A threonine on a loop of the target, a bacterial winged helix-turn-helix transcriptional regulator, hydrogen-bonds to two loops of the starting nanobody at once. Leucines, alanines and acidic residues make up much of the surrounding site. All structures and binding effects here come from computation, not measurement.

Target: MEDDQLSATFAALADPTRRAILARLADGEATVNQLAEPFEMSLQAISKHLKVLERARLITRGRDAQWRPCRLQTAPLETASEWIERYRHVARDRLDRLDKEIQKLKQQQEGQNHE

Starting nanobody: EVQLVESGGGLVQPGGSLRLSCAASGFKNIAVYFIHWVRRAPGKGEELVARMIALFGATYYADSVKGRFTISADISKNTAYLQMNSLRVEDTAVYYCARAGGFVPERGYRSAIDHWGQGTLVTVSS

Here is the predicted structure of the unmutated complex.
Amino acid sequence: MEDDQLSATFAALADPTRRAILARLADGEATVNQLAEPFEMSLQAISKHLKVLERARLITRGRDAQWRPCRLQTAPLETASEWIERYRHVARDRLDRLDKEIQKLKQQQEGQNHE
Amino acid sequence: EVQLVESGGGLVQPGGSLRLSCAASGFKNIAVYFIHWVRRAPGKGEELVARMIALFGATYYADSVKGRFTISADISKNTAYLQMNSLRVEDTAVYYCARAGGFVPERGYRSAIDHWGQGTLVTVSS
């Protein structure tokens, strides 16, 4: 179900290390070794983060069995963005209706003053 | 339906500037995609000029344009831009905007692209 995938995406993004890994992968692909060094983490620790990201489909691994570089994938980010935008759109509509009511009241007040 | 519409091309003298625009529709958030500017010159192959993903602030520029071109986006307008300064005759090409949902290296970038614009012609001549 899409709720399961969306939950996996947000759970993966809830960790600052995983967000930093994604930011690094936005600049280029990287192997586990290339990621582990700058984070000062064991290969085992980094690999646990990468499994979470891969399960959330935020990364893919290269076909090269020896190197298997990680690459950023954005489809789950699109889905998460659409979910967030749905709530942002609702809030904007409420503010727009309020603004229209205020403008109507100003026009009524202005007309009465000229009367 | 996803659409990318380029504009801003034209004729300009060497040393001049142009800003290309890529207006996106059919998807809501340009920031979560890799946006590419690719150019094709007559009789030459295609070249990845620049790439960005606005969410992460990540950019790439070909060595041939580094320092002269700037890729950017206005998220509120769902539009990407290529600011081209200090233009040279060799920059003459049709420029295409392209979208991808994943990173691939610059030599293999075509495999990740899922939508292309129609292109806009930039001519640099005296």
């Amino acid at each position: 179900m899409e709720d399961d995938q969306l939950s996996a995406t947000f759970a993966a993004l809830a960790d600052p290390t995983r967000r930093a890994i994604l930011a690094r992968l936005a600049d280029g692909e990287a192997t586990v070794n290339q990621l582990a060094e700058p984070f000062e983490m064991s290969l085992q620790a980094i690999s646990k983060h990468l499994k979470v990201l891969e399960r959330a489909r935020l990364i893919t691994r290269g076909r090269d069995a020896q190197w298997r570089p990680c690459r950023l994938q954005t489809a789950p980010l699109e889905t998460a963005s659409e979910w967030i935008e749905r709530y942002r759109h609702v809030a904007r509509d409420r503010l727009d209706r309020l603004d229209k009511e205020i403008q109507k009241l100003k026009q009524q007040q202005e007309g009465q003053n000229h009367e | 339906e996803v659409q990318l519409v380029e504009s801003g091309g034209g004729l300009v003298q060497p040393g001049g500037s142009l800003r290309l625009s890529c207006a996106a529709s059919g998807f809501k958030n340009i920031a979560v995609y890799f946006i590419h500017w690719v150019r094709r010159a007559p009789g030459k192959g295609e070249e990845l000029v620049a790439r960005m993903i606005a969410l992460f602030g990540a950019t790439y520029y070909a060595d041939s344009v580094k320092g002269r071109f700037t890729i950017s986006a206005d998220i509120s307008k769902n539009t990407a831009y290529l600011q081209m300064n200090s233009l040279r005759v060799e920059d003459t090409a049709v420029y295409y905007c392209a979208r991808a949902g994943g990173f691939v290296p610059e030599r293999g970038y075509r495999s990740a692209i899922d939508h292309w614009g129609q292109g806009t012609l930039v001519t640099v001549s005296s």

Mutations are always in the nanobody, and numbering runs sequentially along each chain, not by an antibody scheme. Each round modifies the current lead, the best design so far, and only improvements carry forward.

## Round 1

Asn29 hydrogen-bonds to target Ser81, and Phe34 rests against target Leu72 and Thr74. What do p.Asn29Gly and p.Phe34Tyr do together?

The pair is predicted to weaken binding greatly, and no reliable complex emerges. The lost hydrogen bond or a poorly accommodated tyrosine hydroxyl could be responsible.

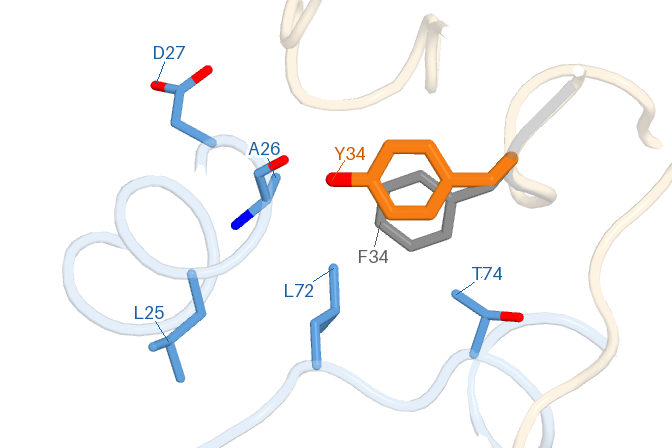
Mutation p.Phe34Tyr, with the old side chain gray, the new one orange, and target residues including Leu72 and Thr74 blue. Only one of the repeated predictions is pictured each time, with dashes for its possible hydrogen bonds; the text follows the consensus of the predictions, so the two can differ.

## Round 2

Phe56, in CDR2, covers a nonpolar patch of target Leu22, Ala23, Ala26, Leu72 and Leu77. How does p.Phe56Ile fare?

This variant is predicted to bind far worse, with its placement uncertain. Isoleucine is hydrophobic too, but probably cannot span the patch as a flat ring does.

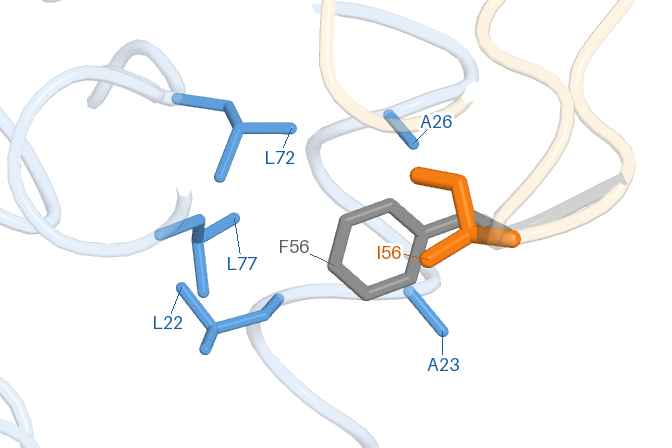
Mutation p.Phe56Ile beside target Leu22, Leu72 and Leu77.

## Round 3

Phe34 contacts target Leu72 and Thr74, while Gly101 bonds to that threonine through its backbone. What follows from p.Phe34Thr with p.Gly101Phe?

The predicted effect is strongly negative, leaving no dependable contacts to inspect. Removing one ring may open a gap, while adding the other may crowd the backbone pairing.

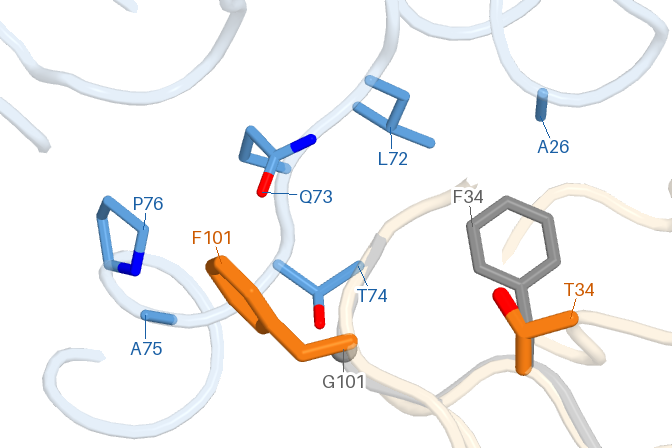
Mutations p.Phe34Thr and p.Gly101Phe near target Leu72, Thr74 and Ala75.

## Round 4

Lys28 has no lasting contact, and Gly101 makes backbone hydrogen bonds to target Thr74. What happens with p.Lys28Ser and p.Gly101Asn?

The design is predicted to bind better and becomes the current lead. Ser28 grazes target Glu82, and Asn101 keeps the same backbone bonds. These contacts explain little, though asparagine may stiffen a loop that glycine leaves flexible.

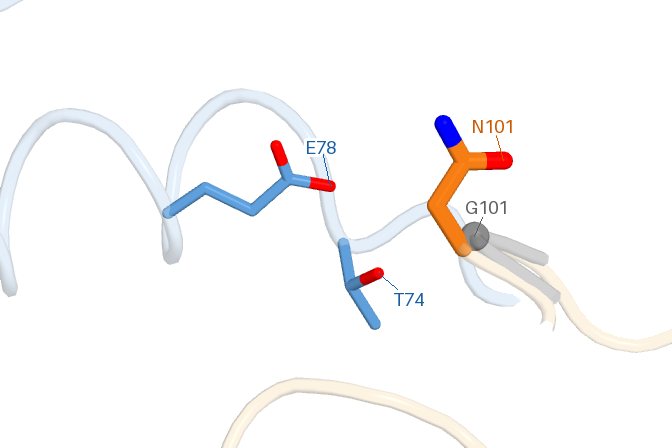
Mutation p.Gly101Asn beside target Thr74 and Glu78.

## Round 5

Ser28 only brushes target Glu82. Does restoring lysine, with p.Ser28Lys, matter?

The reversal is predicted to be harmless but no real gain, so Ser28 stays. Lysine again finds no steady partner, and the unchanged result points to Asn101 as the source of the previous improvement.

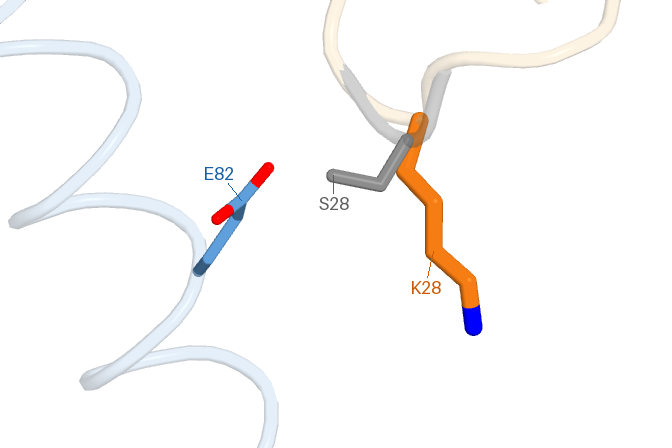
Mutation p.Ser28Lys near target Glu82.

## Round 6

Phe103, in CDR3, lies against target Gly28 and Glu29 and pairs its backbone with target Leu72. What does p.Phe103Trp do?

The variant is predicted to bind more tightly and takes over as the current lead. Trp103 retains those contacts and also reaches target Arg71, suggesting that its larger ring system covers this surface more fully.

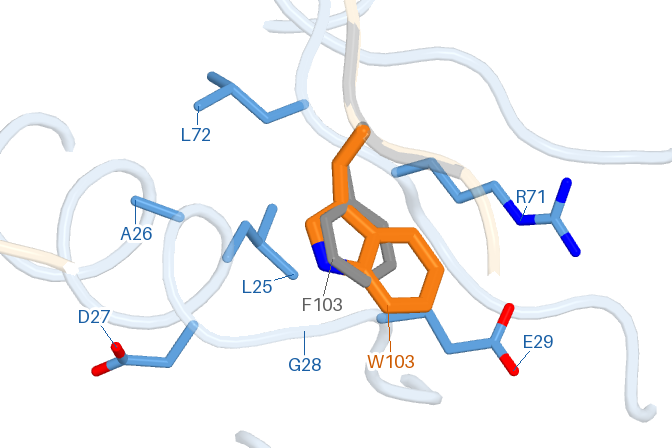
Mutation p.Phe103Trp beside target Gly28, Glu29, Arg71 and Leu72.

## Round 7

Gly102 skims target Leu72, Gln73 and Thr74, while Gly108 has no stable contact. How do p.Gly102Arg and p.Gly108Glu fare?

Together they are predicted to be helpful, and both enter the current lead. Arg102 leans on target Gln73, and Glu108 just reaches target Arg71. Added packing, charge attraction or a less flexible CDR3 could each contribute.

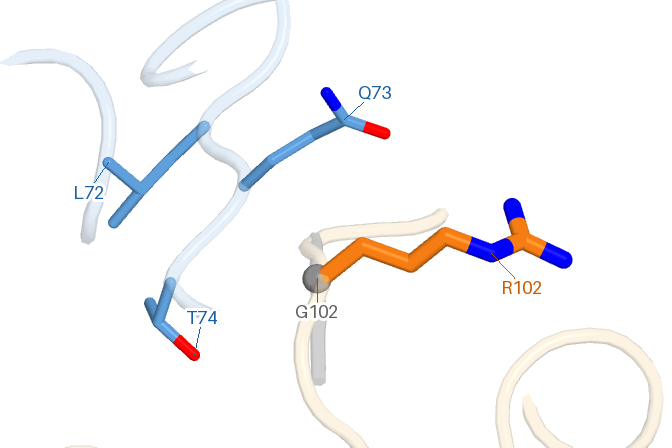
Mutation p.Gly102Arg near target Leu72, Gln73 and Thr74.

## Round 8

Leu55 lightly touches target Leu77, and Phe56 occupies the target's leucine and alanine patch. What is the effect of p.Leu55Asn with p.Phe56Thr?

The nanobody is predicted to bind much more weakly and cannot be placed reliably. Smaller, polar side chains probably suit this greasy surface poorly, consistent with the cost of losing the ring in round 2.

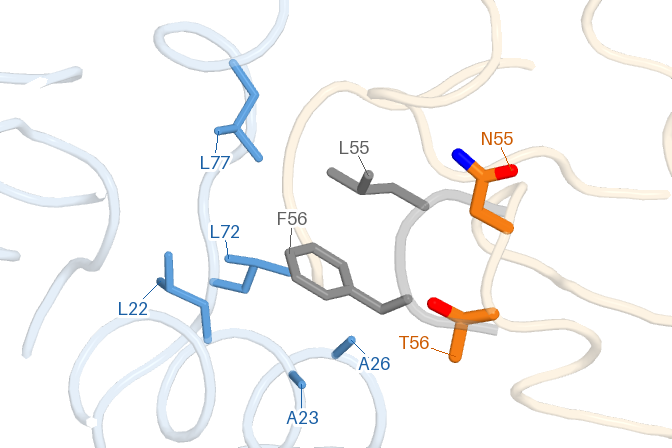
Mutations p.Leu55Asn and p.Phe56Thr near target Leu22, Leu72 and Leu77.

## Round 9

Val32 contacts target Leu77 and Glu78, with a backbone bond to target Thr74; Ala58 sits against target Ala26 and Asp27. What comes of p.Val32Asn and p.Ala58Arg?

They are predicted to be very harmful, with no clear binding arrangement. Asparagine may be too polar beside the leucine, or arginine too bulky despite the nearby aspartate.

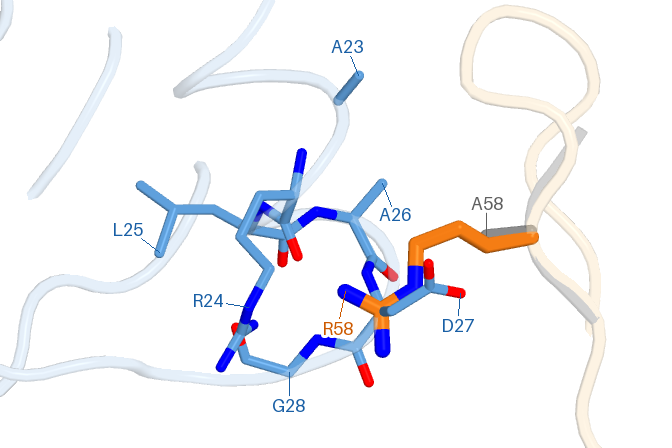
Mutation p.Ala58Arg beside target Ala26 and Asp27.

## Round 10

Arg102 lies along target Gln73. How does p.Arg102Ala compare?

Predicted binding is about the same, so the current lead keeps arginine. Ala102 makes only glancing contact with target Leu72, Gln73 and Thr74, implying that arginine's packing adds little. The gain in round 7 may instead reflect replacing glycine here, or adding Glu108.

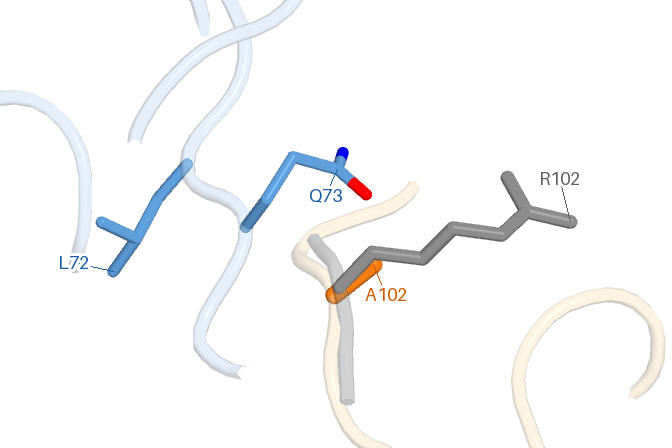
Mutation p.Arg102Ala near target Leu72 and Gln73.

## Round 11

Tyr33 both presses against and hydrogen-bonds to target Glu78. What does p.Tyr33Gly do?

It is predicted to weaken binding sharply, and the modelled complex becomes uncertain. Glycine offers neither ring nor hydroxyl to the glutamate, and may also loosen CDR1.

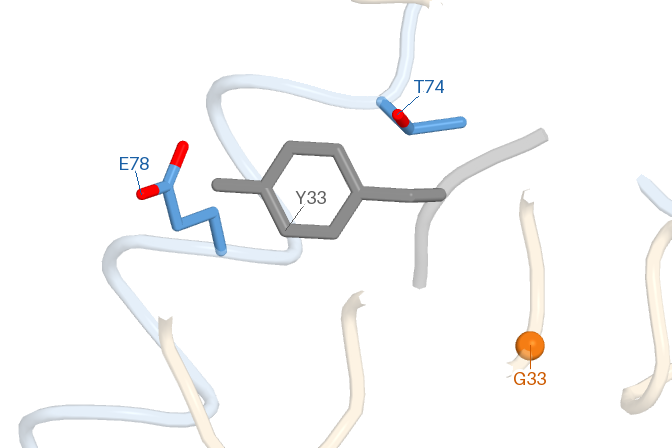
Mutation p.Tyr33Gly beside target Thr74 and Glu78.

## Round 12

Ala58 meets target Ala26 and Asp27. What happens with p.Ala58Leu?

The predicted effect is strongly negative, with no trustworthy placement. There is probably little room at this helix end, which would also fit the result with arginine in round 9.

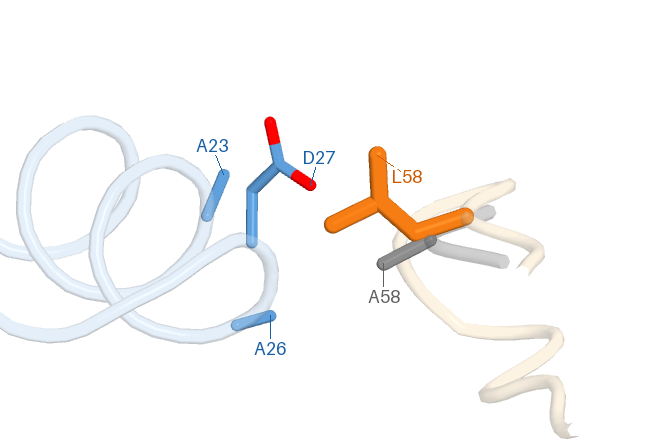
Mutation p.Ala58Leu near target Ala23, Ala26 and Asp27.

## Round 13

Phe34 now rests on target Leu72, and Arg102 on target Gln73. How do p.Phe34Gln and p.Arg102Gly fare?

This design is predicted to bind far worse. Gln34 holds no steady contact and Gly102 only skims the target, although nanobody Ile53 gains packing against target Ala26 and Glu108 forms a salt bridge with target Arg71. Earlier leads tolerate Gly102, so the missing ring is the likelier cause, though it is not tested alone.

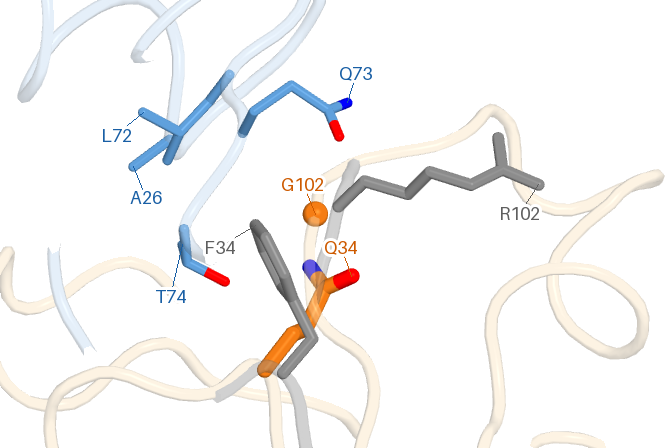
Mutations p.Phe34Gln and p.Arg102Gly beside target Leu72, Gln73 and Thr74.

## Round 14

Asn101 and Trp103 make backbone bonds to target Thr74 and Leu72, respectively, and the tryptophan covers target Gly28, Glu29 and Arg71. What follows from p.Asn101Gly with p.Trp103Tyr?

The variant is predicted to bind more weakly. Those contacts persist, and Tyr103 adds packing against target Leu72. Target Arg71 gains a salt bridge with nanobody Glu108 but also lies near the like-charged Arg102. That repulsion, a looser loop or the smaller ring might account for the loss.

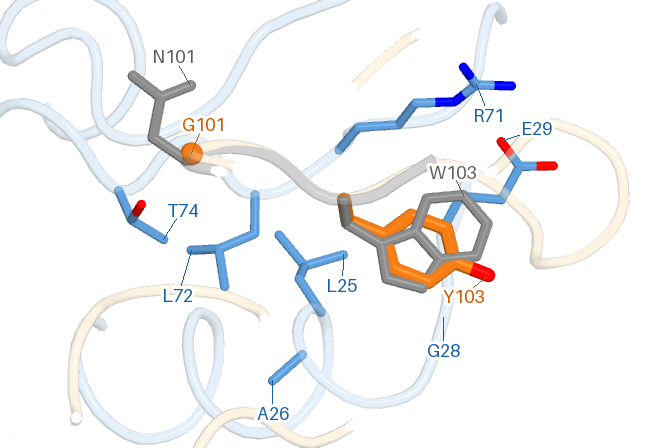
Mutations p.Asn101Gly and p.Trp103Tyr near target Glu29, Arg71 and Thr74.

## Round 15

Val32 touches target Leu77 and Glu78 and bonds to target Thr74, while Phe34 meets target Leu72. What do p.Val32Glu and p.Phe34Trp do?

The combination is predicted to be very harmful and yields no convincing complex. The new glutamate may repel target Glu78, and tryptophan may overfill its space.

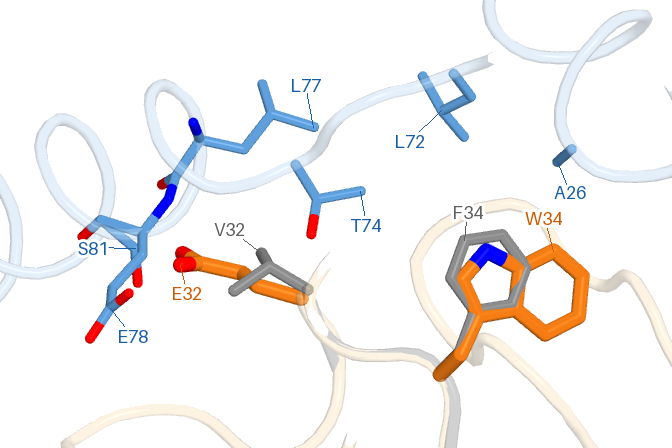
Mutations p.Val32Glu and p.Phe34Trp beside target Leu72, Leu77 and Glu78.

## Round 16

Ile53 grazes target Ala26 and Thr74, and Asn101 pairs its backbone with that threonine. What is the effect of p.Ile53Trp and p.Asn101Gln?

Much weaker binding is predicted, with the nanobody's position unresolved. Both side chains grow near the same target loop, so either could crowd it.

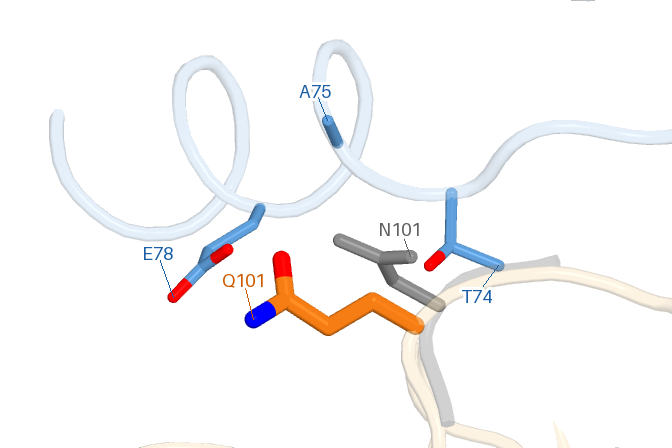
Mutation p.Asn101Gln near target Thr74, Ala75 and Glu78.

## Round 17

Ser28 now brushes target Glu82 and Glu85, while Asn101 bonds to target Thr74. How do p.Ser28Asn and p.Asn101Trp fare?

The design is predicted to bind far worse. Asn28 grazes target Glu85, and Trp101 keeps the backbone bonds while adding contact with target Ala75. The contacts do not explain the drop, though a bulky residue at 101 may strain the loop.

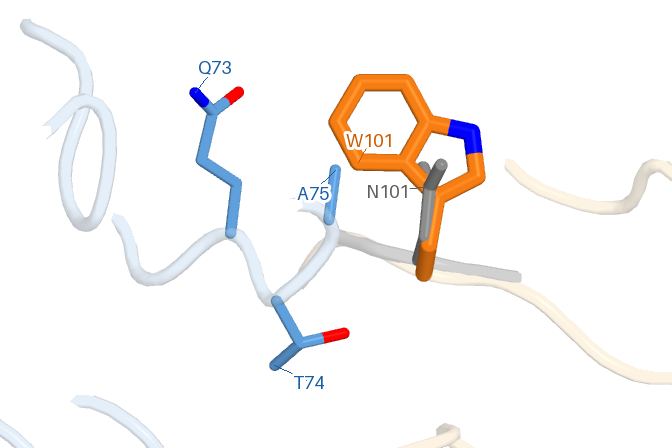
Mutation p.Asn101Trp beside target Gln73, Thr74 and Ala75.

## What the target favors

The best design is the lead from round 7, carrying p.Lys28Ser, p.Gly101Asn, p.Gly102Arg, p.Phe103Trp and p.Gly108Glu. It is predicted to bind far better than the start, with a confidently modelled interface.

Final nanobody: EVQLVESGGGLVQPGGSLRLSCAASGFSNIAVYFIHWVRRAPGKGEELVARMIALFGATYYADSVKGRFTISADISKNTAYLQMNSLRVEDTAVYYCARANRWVPEREYRSAIDHWGQGTLVTVSS

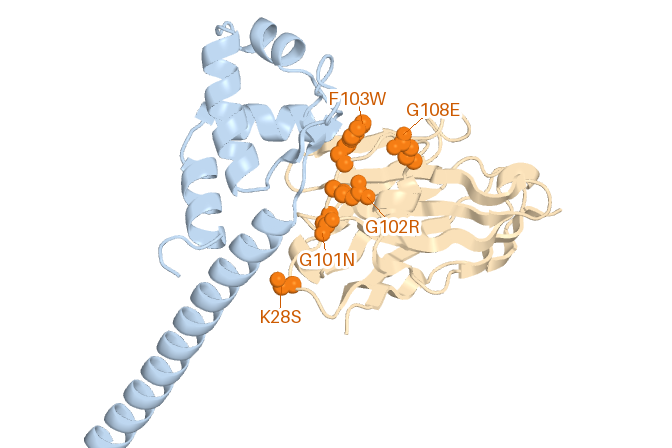
The whole final complex, with the target pale blue, the nanobody pale orange and side chains that differ from the start as orange spheres.

The predictions favor a binder whose backbone bonds to target Thr74 through positions 32 and 101, and to target Leu72 through position 103. Aromatic side chains surround those bonds: Phe56 on the target's leucine and alanine patch, Tyr33 against target Glu78, and Trp103 across target Gly28, Glu29 and Arg71. Nonpolar Val32 and Phe34 and hydrogen-bonding Asn29 also appear worth keeping, although their evidence comes only from paired mutations.

In CDR3, the predictions prefer asparagine at 101 and favor replacing the glycines at 102 and 108 together, with glutamate at 108 and either arginine or alanine at 102. They argue against removing the rings at 33 and 56 or enlarging Ala58 and, more tentatively, against polar residues at 32, any of the tested replacements at 34, and side chains larger than asparagine at 101.